# Fitting a minibinder to a Streptomyces YD repeat protein

The binder covers a patch of strands and loops that includes the start of the target chain and mixes acidic side chains with hydrophobic ones. This surface belongs to a YD repeat-containing protein from Streptomyces, and the sequence shown may be a single domain of it.

Target: MYREFLTPDDEEVYEATGEWPDSDESGARVLNLRDLSGQSLIFSYDSLARSVRIRWTDHQGTEVLDCFRESATRLSFTSGSSSKHISIDFNMGECTGTMEIQLTPILSVRDRVMFQ

Starting minibinder, 94 residues: SKKFKGKPTDPKLDQELINRANILTKTAHKKMGKEDYRNALVRFIRALKDYIEDTGSPKLIKVAKEFKEKVKKILKEMGIDEDSVGLDFDFDDN

Predicted starting complex, target first:
Amino acid sequence: MYREFLTPDDEEVYEATGEWPDSDESGARVLNLRDLSGQSLIFSYDSLARSVRIRWTDHQGTEVLDCFRESATRLSFTSGSSSKHISIDFNMGECTGTMEIQLTPILSVRDRVMFQ
Amino acid sequence: SKKFKGKPTDPKLDQELINRANILTKTAHKKMGKEDYRNALVRFIRALKDYIEDTGSPKLIKVAKEFKEKVKKILKEMGIDEDSVGLDFDFDDN
């Protein structure tokens, strides 16, 4: 069963992040983002393959997280009063998931997987 | 039996799948390492098969047949096992 991965268009991404997504060699979209402390997030999303990849490097150059997830269903960029977030929903059949990435002021990731 | 679920096609998604098939057969393999290319193929093939099974798109069935033949040649040239990417699909639209 084909399930769409709903992603914003490039203009929506630019308005939310200040960065235009680039394409990698396979056609996935790539964002290279930083928080206020200089931590690095390389965020990739692929609406056809329905996947995301998160590579988080701290300000000292240490890799904090390299996470790849399939079965993504929705990607959105949201803003609170003092923070900006990336939200990804997943449906893996027997499990559902959500991942929330805070971009500003400081990078953080919350990731949940639940049986359904 | 090769029955399709009869869901309607989406012309934008049809075109996006065609474009990705072209990327994966024309340029990506020349710029990617073997494991990255193999993984990109696995994910795309899974998505393509799911969409065809849902819709029965004659256009995408034709694309999938051509894609399969082109990719077999690429995998042989790169030394990637064709069984590792799931190219054993066949969509007859009799």

All structures and binding effects here come from computation rather than experiment. Each design mutates the template, meaning the best design so far, and is compared with it. Residues belong to the binder unless marked as the target's.

## Helix 1 and the surroundings of the interface

Q: What does D14E+V71L+K73P+E77K do? D14 lies in helix 1 and the others in helix 3, all without steady target contact.

A: The design ranks higher and becomes the template. The new residues make no steady contact either, so contacts do not explain the gain.

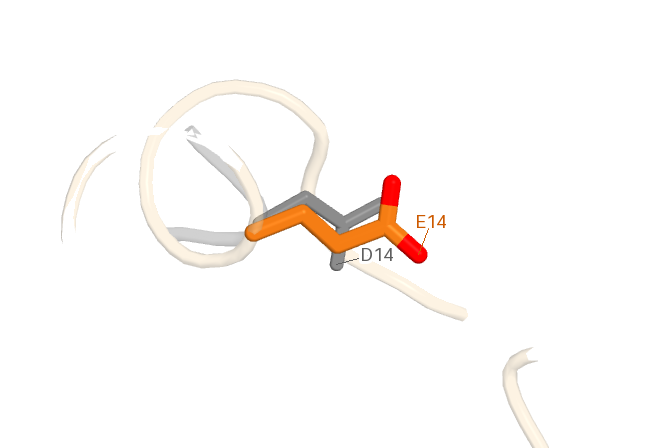
D14E has no target residue near enough to draw; close-ups show old side chains in gray, new ones in orange and target residues in blue. Dashes in these pictures mark polar contacts in a single prediction; some don't hold up in repeat predictions, and the text doesn't count them.

Q: In helix 1, I23 rests on target S26, while A28 grazes target E25 and S26. How does I23M+A28S fare?

A: The ranking is about the same, and the template stays. M23 reaches target S26 and G27, S28 hydrogen-bonds to the backbone of target E25, and R20 adds packing against target S26. Extra contacts need not make a better design.

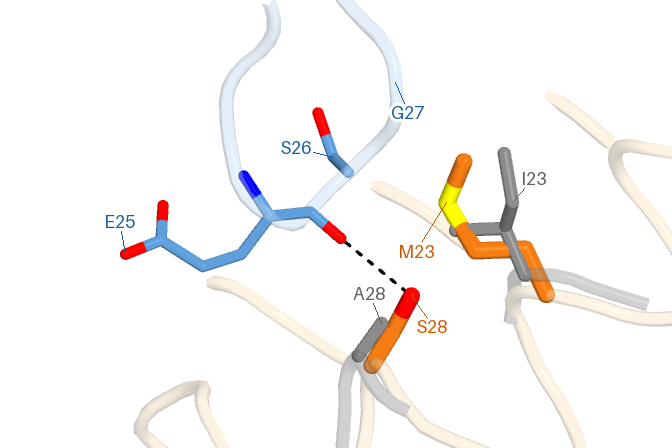
I23M+A28S beside target E25, S26 and G27.

## Helix 2 and the target's N-terminus

Q: R43 lies against target F68, and D54 meets target M1 and Y2, hydrogen-bonding to the latter's backbone. L24 brushes target S26, and A47 skims target Y2, L48 and R50. What follows from L24N+R43W+A47I+D54L?

A: The modelled interface deteriorates sharply. No reliable binding arrangement emerges. Added bulk at 43 and 47, or losing aspartate at 54, may be responsible.

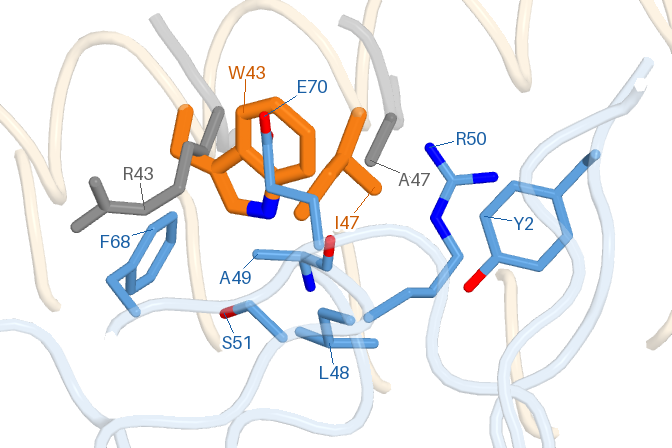
R43W+A47I laid onto the template's pose, near target Y2, L48, F68 and E70.

Q: D50 forms a salt bridge with target R50 and touches target M1 and Y2, while Y51 leans on target Y2. Loop residue K7 grazes target M1, and A47 sits lightly by target L48. How does K7E+A47M+D50Y+Y51W compare?

A: It ranks far lower, and the binder cannot be placed with confidence. The larger helix 2 side chains may crowd the target, and tyrosine lacks the charge for a salt bridge.

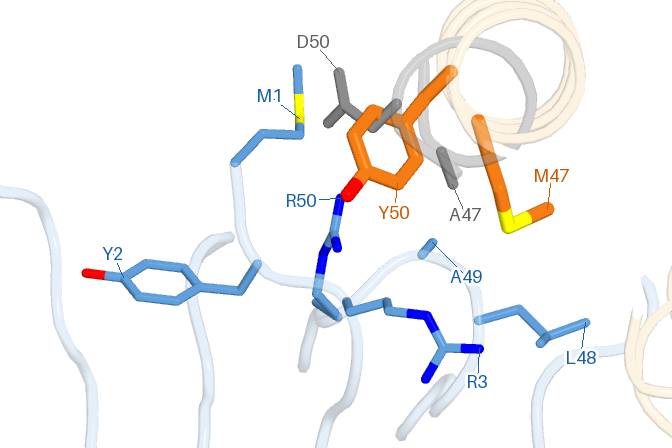
D50Y+A47M with target M1, Y2, L48 and R50.

## The target's E25 loop and D46

Q: R20 in helix 1 forms a salt bridge with target D46, hydrogen-bonds to the backbone of target S26 and G27, and lies against target G27 and L48. Y51 contacts target Y2. What is the effect of R20H+Y51V?

A: The pair is predicted to diminish binding greatly. H20 keeps the bond to target S26 and the contact with target L48, and V51 still meets target Y2. The links to target D46 and G27 disappear, plausibly because histidine is shorter and mostly neutral, though the smaller V51 may share the blame.

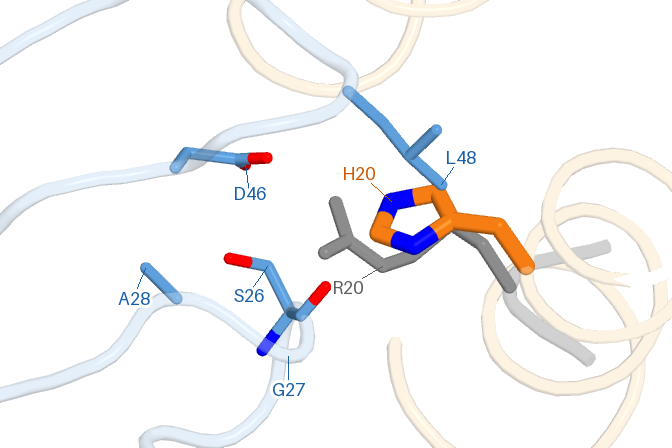
R20H among target S26, G27, D46 and L48.

Q: In helix 1, N22 has no steady partner and K31 rests on target E25. What happens with N22D+K31H?

A: The modelled interface improves, and both mutations enter the template. H31 still meets target E25, and D22 has no steady partner. Elsewhere, L24 settles on target S26, T27 hydrogen-bonds to the backbone of target E25, and D36 forms a salt bridge with target R53. R20 loses its bond to target S26, I23 its packing there, and M32 its packing on target E25. The gain may reflect this rearrangement.

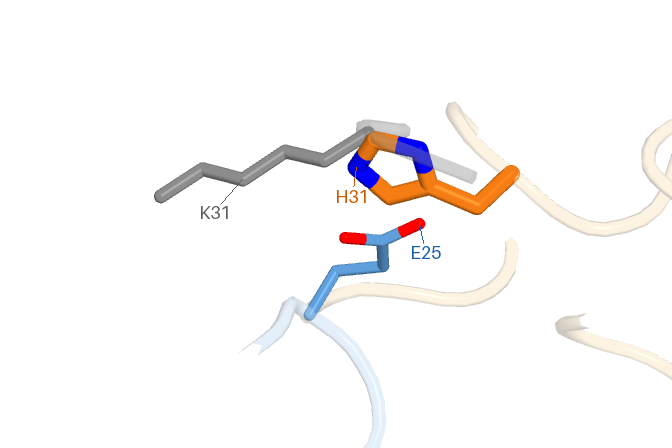
K31H beside target E25, with the old binder laid onto the new pose.

## Across the patch, from target Y2 to E70

Q: L17 grazes target L48, H31 touches target E25, D50 pairs with target R50, and D54 bonds to the backbone of target Y2. Where does L17A+H31R+D50L+D54P rank?

A: Far lower, with no dependable pose. Leucine removes the charge at 50, and proline may distort helix 2 where it meets the target's N-terminus.

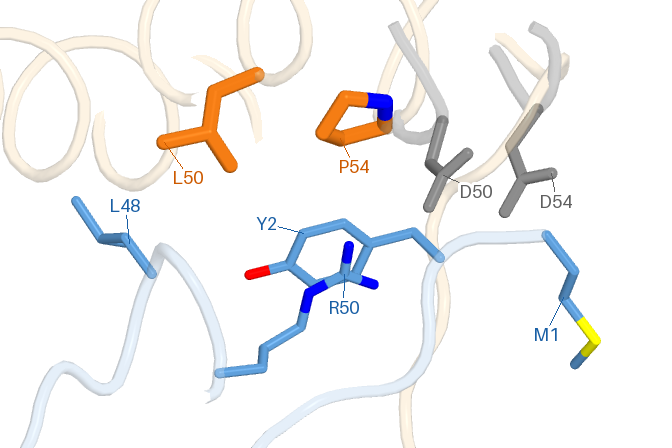
D50L+D54P overlaid on the template's pose, with target M1, Y2, L48 and R50.

Q: What about R20S+T25S+T27D+H31K, all in helix 1? R20 engages target G27, D46 and L48, T27 and H31 meet target E25, and T25 has no steady contact.

A: The combination is computed to be highly unfavorable, and its placement is uncertain. Serine probably cannot reach target D46, while D27 may repel target E25.

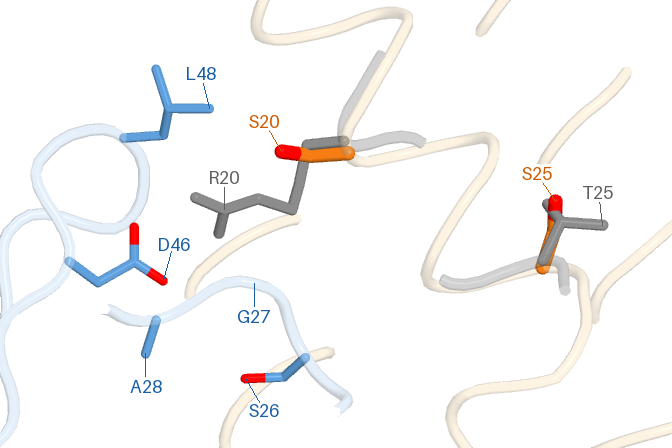
R20S+T25S on the template's pose, near target S26, G27, D46 and L48.

Q: R20 and D36 form salt bridges with target D46 and R53, respectively, while T25 and helix 3's F67 lack steady contacts. What does R20Q+T25S+D36S+F67I bring?

A: The modelled interaction gets much weaker. No convincing complex forms, perhaps because neutral side chains can sustain neither salt bridge.

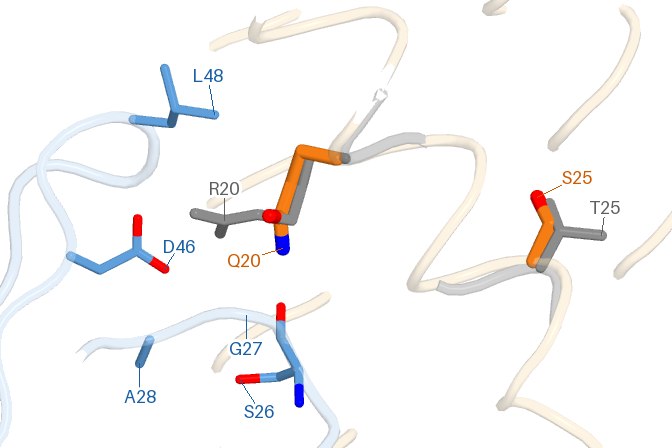
R20Q+T25S superimposed on the template's pose, with target G27, D46 and L48.

Q: R20 pairs with target D46, and D50 with target R50. How does R20L+D50T turn out?

A: It ranks much lower and has no trustworthy pose. These opposite-charge pairs may help orient helices 1 and 2, although their separate contributions remain unknown.

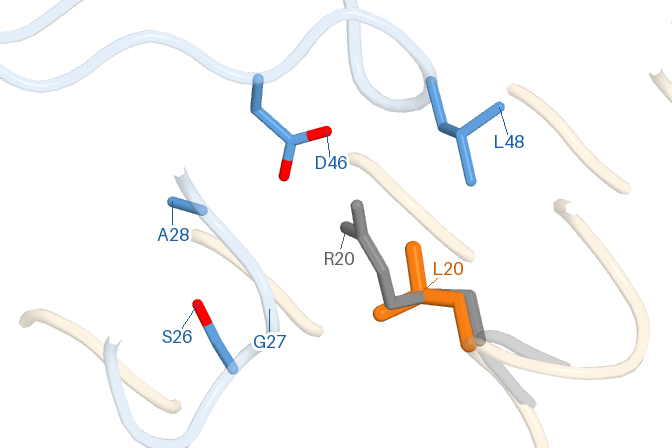
R20L placed on the template's pose, beside target G27, D46 and L48.

Q: E16 rests on target L48, which L17 only brushes. K7 grazes target M1, and Y51 meets target Y2. What comes of K7I+E16P+L17N+Y51Q?

A: Predicted binding diminishes steeply, and the binder's position is unresolved. Proline may disturb helix 1, while the polar N17 and Q51 may suit target L48 and Y2 poorly.

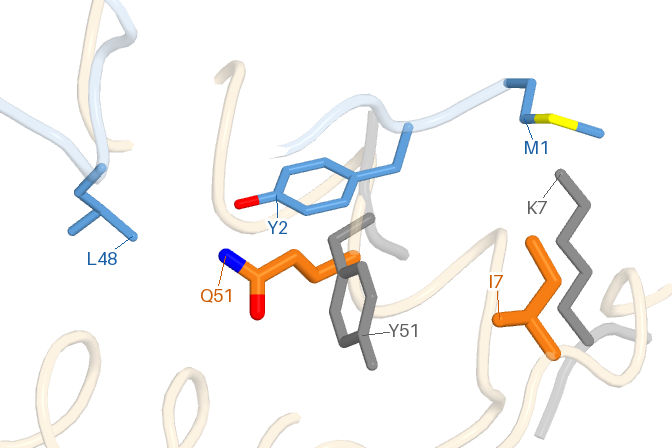
Y51Q+K7I with target M1, Y2 and L48.

Q: R43 now lies against target A49 and F68 and forms a salt bridge with target E70, close to the like charge of target R50. R20 pairs with target D46, A47 skims target L48 and its neighbours, and Y51 touches target Y2. How does R20N+R43Y+A47N+Y51W do?

A: The modelled interface deteriorates greatly, leaving no reliable arrangement. Removing both arginines plausibly deprives target D46 and E70 of complementary charge.

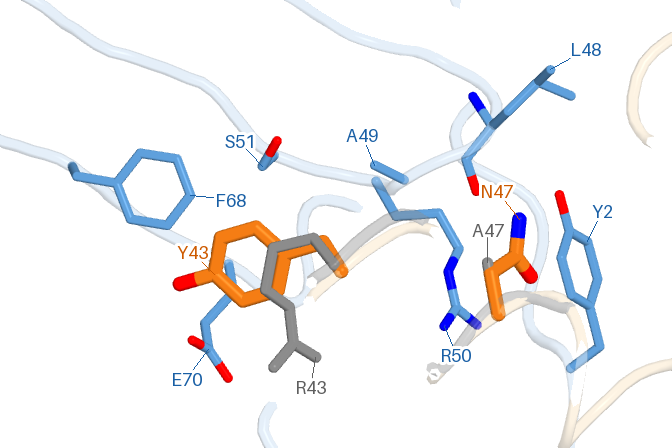
R43Y+A47N laid onto the template's pose, near target L48, A49, F68 and E70.

## Helix 1 at target Y2 and E25

Q: L13 lies against target Y2, and H31 against target E25. What does L13V+H31K do?

A: The design ranks far lower. Both positions keep their partners, R20 regains its bond to target S26, and M32 meets target E25 and S26. However, T27 and Y37 lose their contacts with target E25, and D36 its salt bridge to target R53.

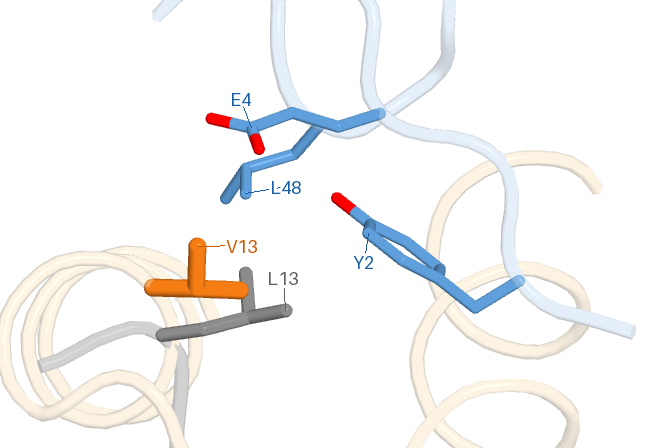
L13V with target Y2, E4 and L48.

Q: L13 and H31 have the same partners as before, while H29 in helix 1 and L75 in helix 3 have no steady ones. What about L13V+H29P+H31K+L75A?

A: This set is predicted to boost binding and becomes the template. V13 and K31 keep their partners, and P29 and A75 gain none. R20 bonds to target S26, M32 meets target E25, and D10 nears the like-charged target E4, while the L24, T27 and D36 contacts gained earlier are lost.

Much of this also happens with L13V+H31K alone, so contacts explain neither outcome well. The difference lies in H29P, L75A or both, perhaps acting through the binder's shape.

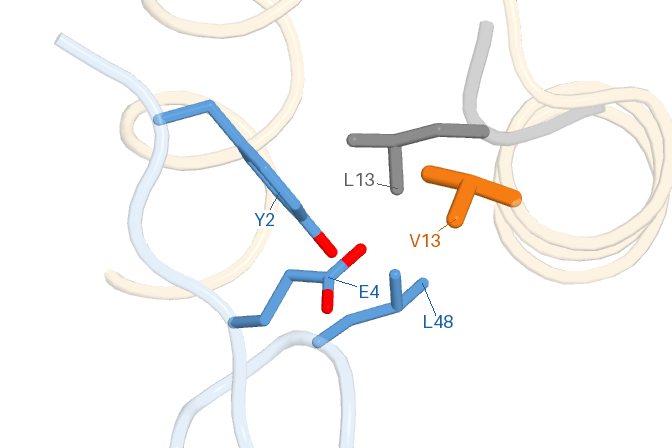
L13V in this design, beside target Y2, E4 and L48.

## Around target L48

Q: L17 contacts target L48, I23 target S26, K31 target E25, and D50 target M1 and Y2. How does L17W+I23E+K31A+D50M compare?

A: The modelled interaction gets far weaker. W17 spans target Y2 and L48, M50 meets target Y2 and R50, and A31 still touches target E25, but E23 only skims the target S26 region. D54 gains packing on target Y2 as V13 loses it, R43 leaves target A49, and D10 moves away from target E4. Tryptophan may displace V13, and E23 may suit that acidic loop poorly.

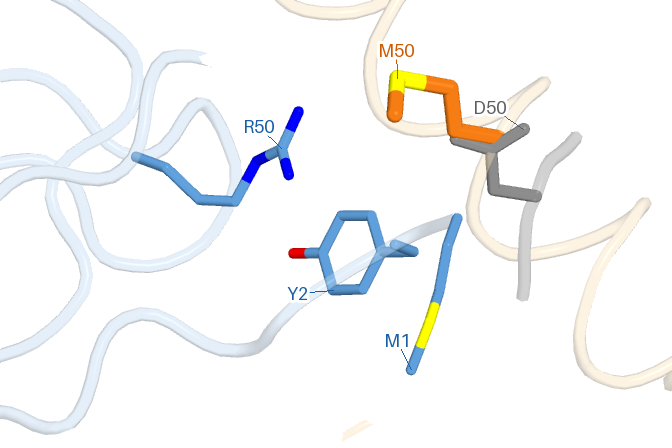
D50M with target M1, Y2 and R50.

Q: L17 and helix 2's F44 and A47 all press against target L48, while L24 brushes target S26. What results from L17V+L24R+F44R+A47G?

A: It is computed to be very unfavorable, with no credible pose. Shrinking two side chains and charging a third may dismantle the hydrophobic cradle around target L48.

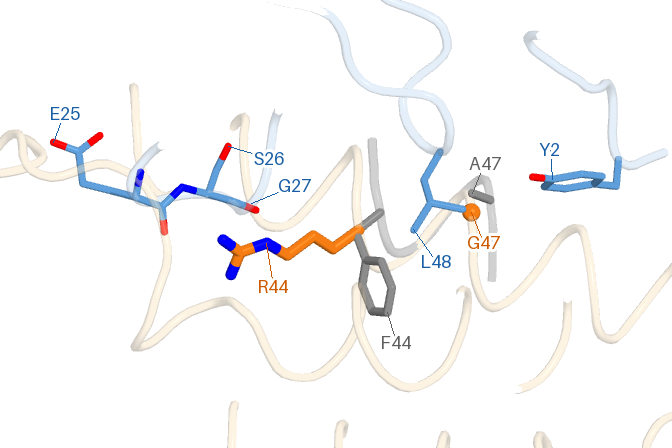
F44R+A47G overlaid on the template's pose, with target Y2, S26 and L48.

Q: With L24 grazing target S26 and F44 against target L48, how does L24I+F44Y fare?

A: The ranking is essentially unchanged, so the template stays. Both positions keep their contacts, and I23 additionally touches target G27. Similar shapes probably preserve the fit.

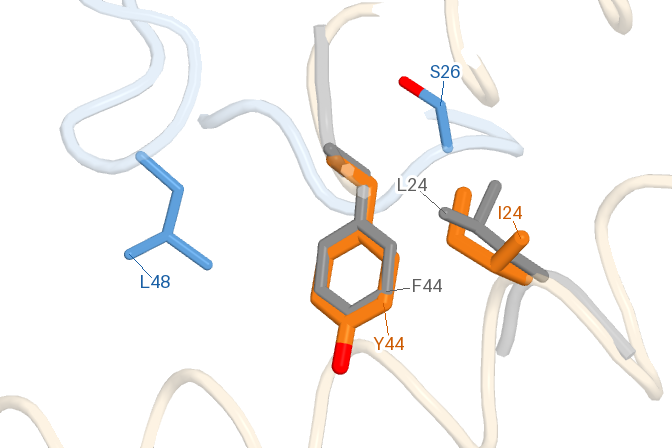
F44Y+L24I beside target S26 and L48.

## The interface as a whole

The best design is the template made by L13V+H29P+H31K+L75A. It ranks far higher than the start, and its interface is predicted with confidence. Since position 31 returns to lysine, its net mutations are L13V+D14E+N22D+H29P+V71L+K73P+L75A+E77K.

Final sequence: SKKFKGKPTDPKVEQELINRADILTKTAPKKMGKEDYRNALVRFIRALKDYIEDTGSPKLIKVAKEFKEKLKPIAKKMGIDEDSVGLDFDFDDN

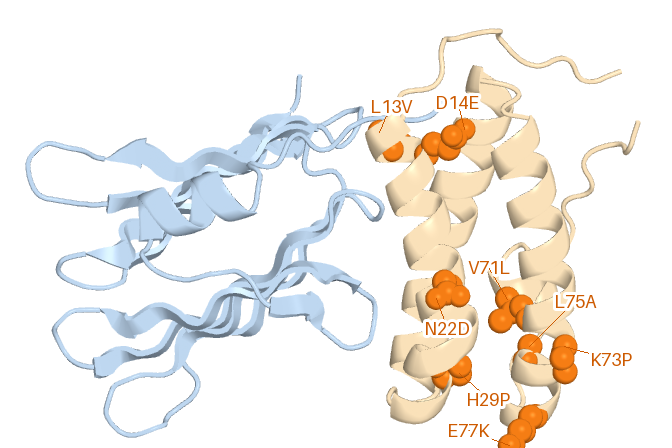
The final complex, with the target pale blue, the binder pale orange and side chains that differ from the start as orange spheres.

Of these new residues, only V13 steadily touches the target, so the predictions favor keeping the contact face while varying positions outside it. Because mutations come in groups, each position's preference is an inference.

The predictions favor a long, positive arginine at 20 for target D46 and the nearby backbone, with R43 and R46 facing target E70. Around target L48, they favor leucine at 17, an aromatic ring at 44 and a small alanine at 47. At target M1 and Y2, they favor aspartates at 50 and 54 and tyrosine at 51, with an aliphatic residue at 13 whose best size seems to depend on context. I23, K31 and M32 cover the target's E25 loop. The predictions disfavor combinations that replace R20 or D50, crowd or strip the cradle around target L48, or put proline at contact positions 16 or 54.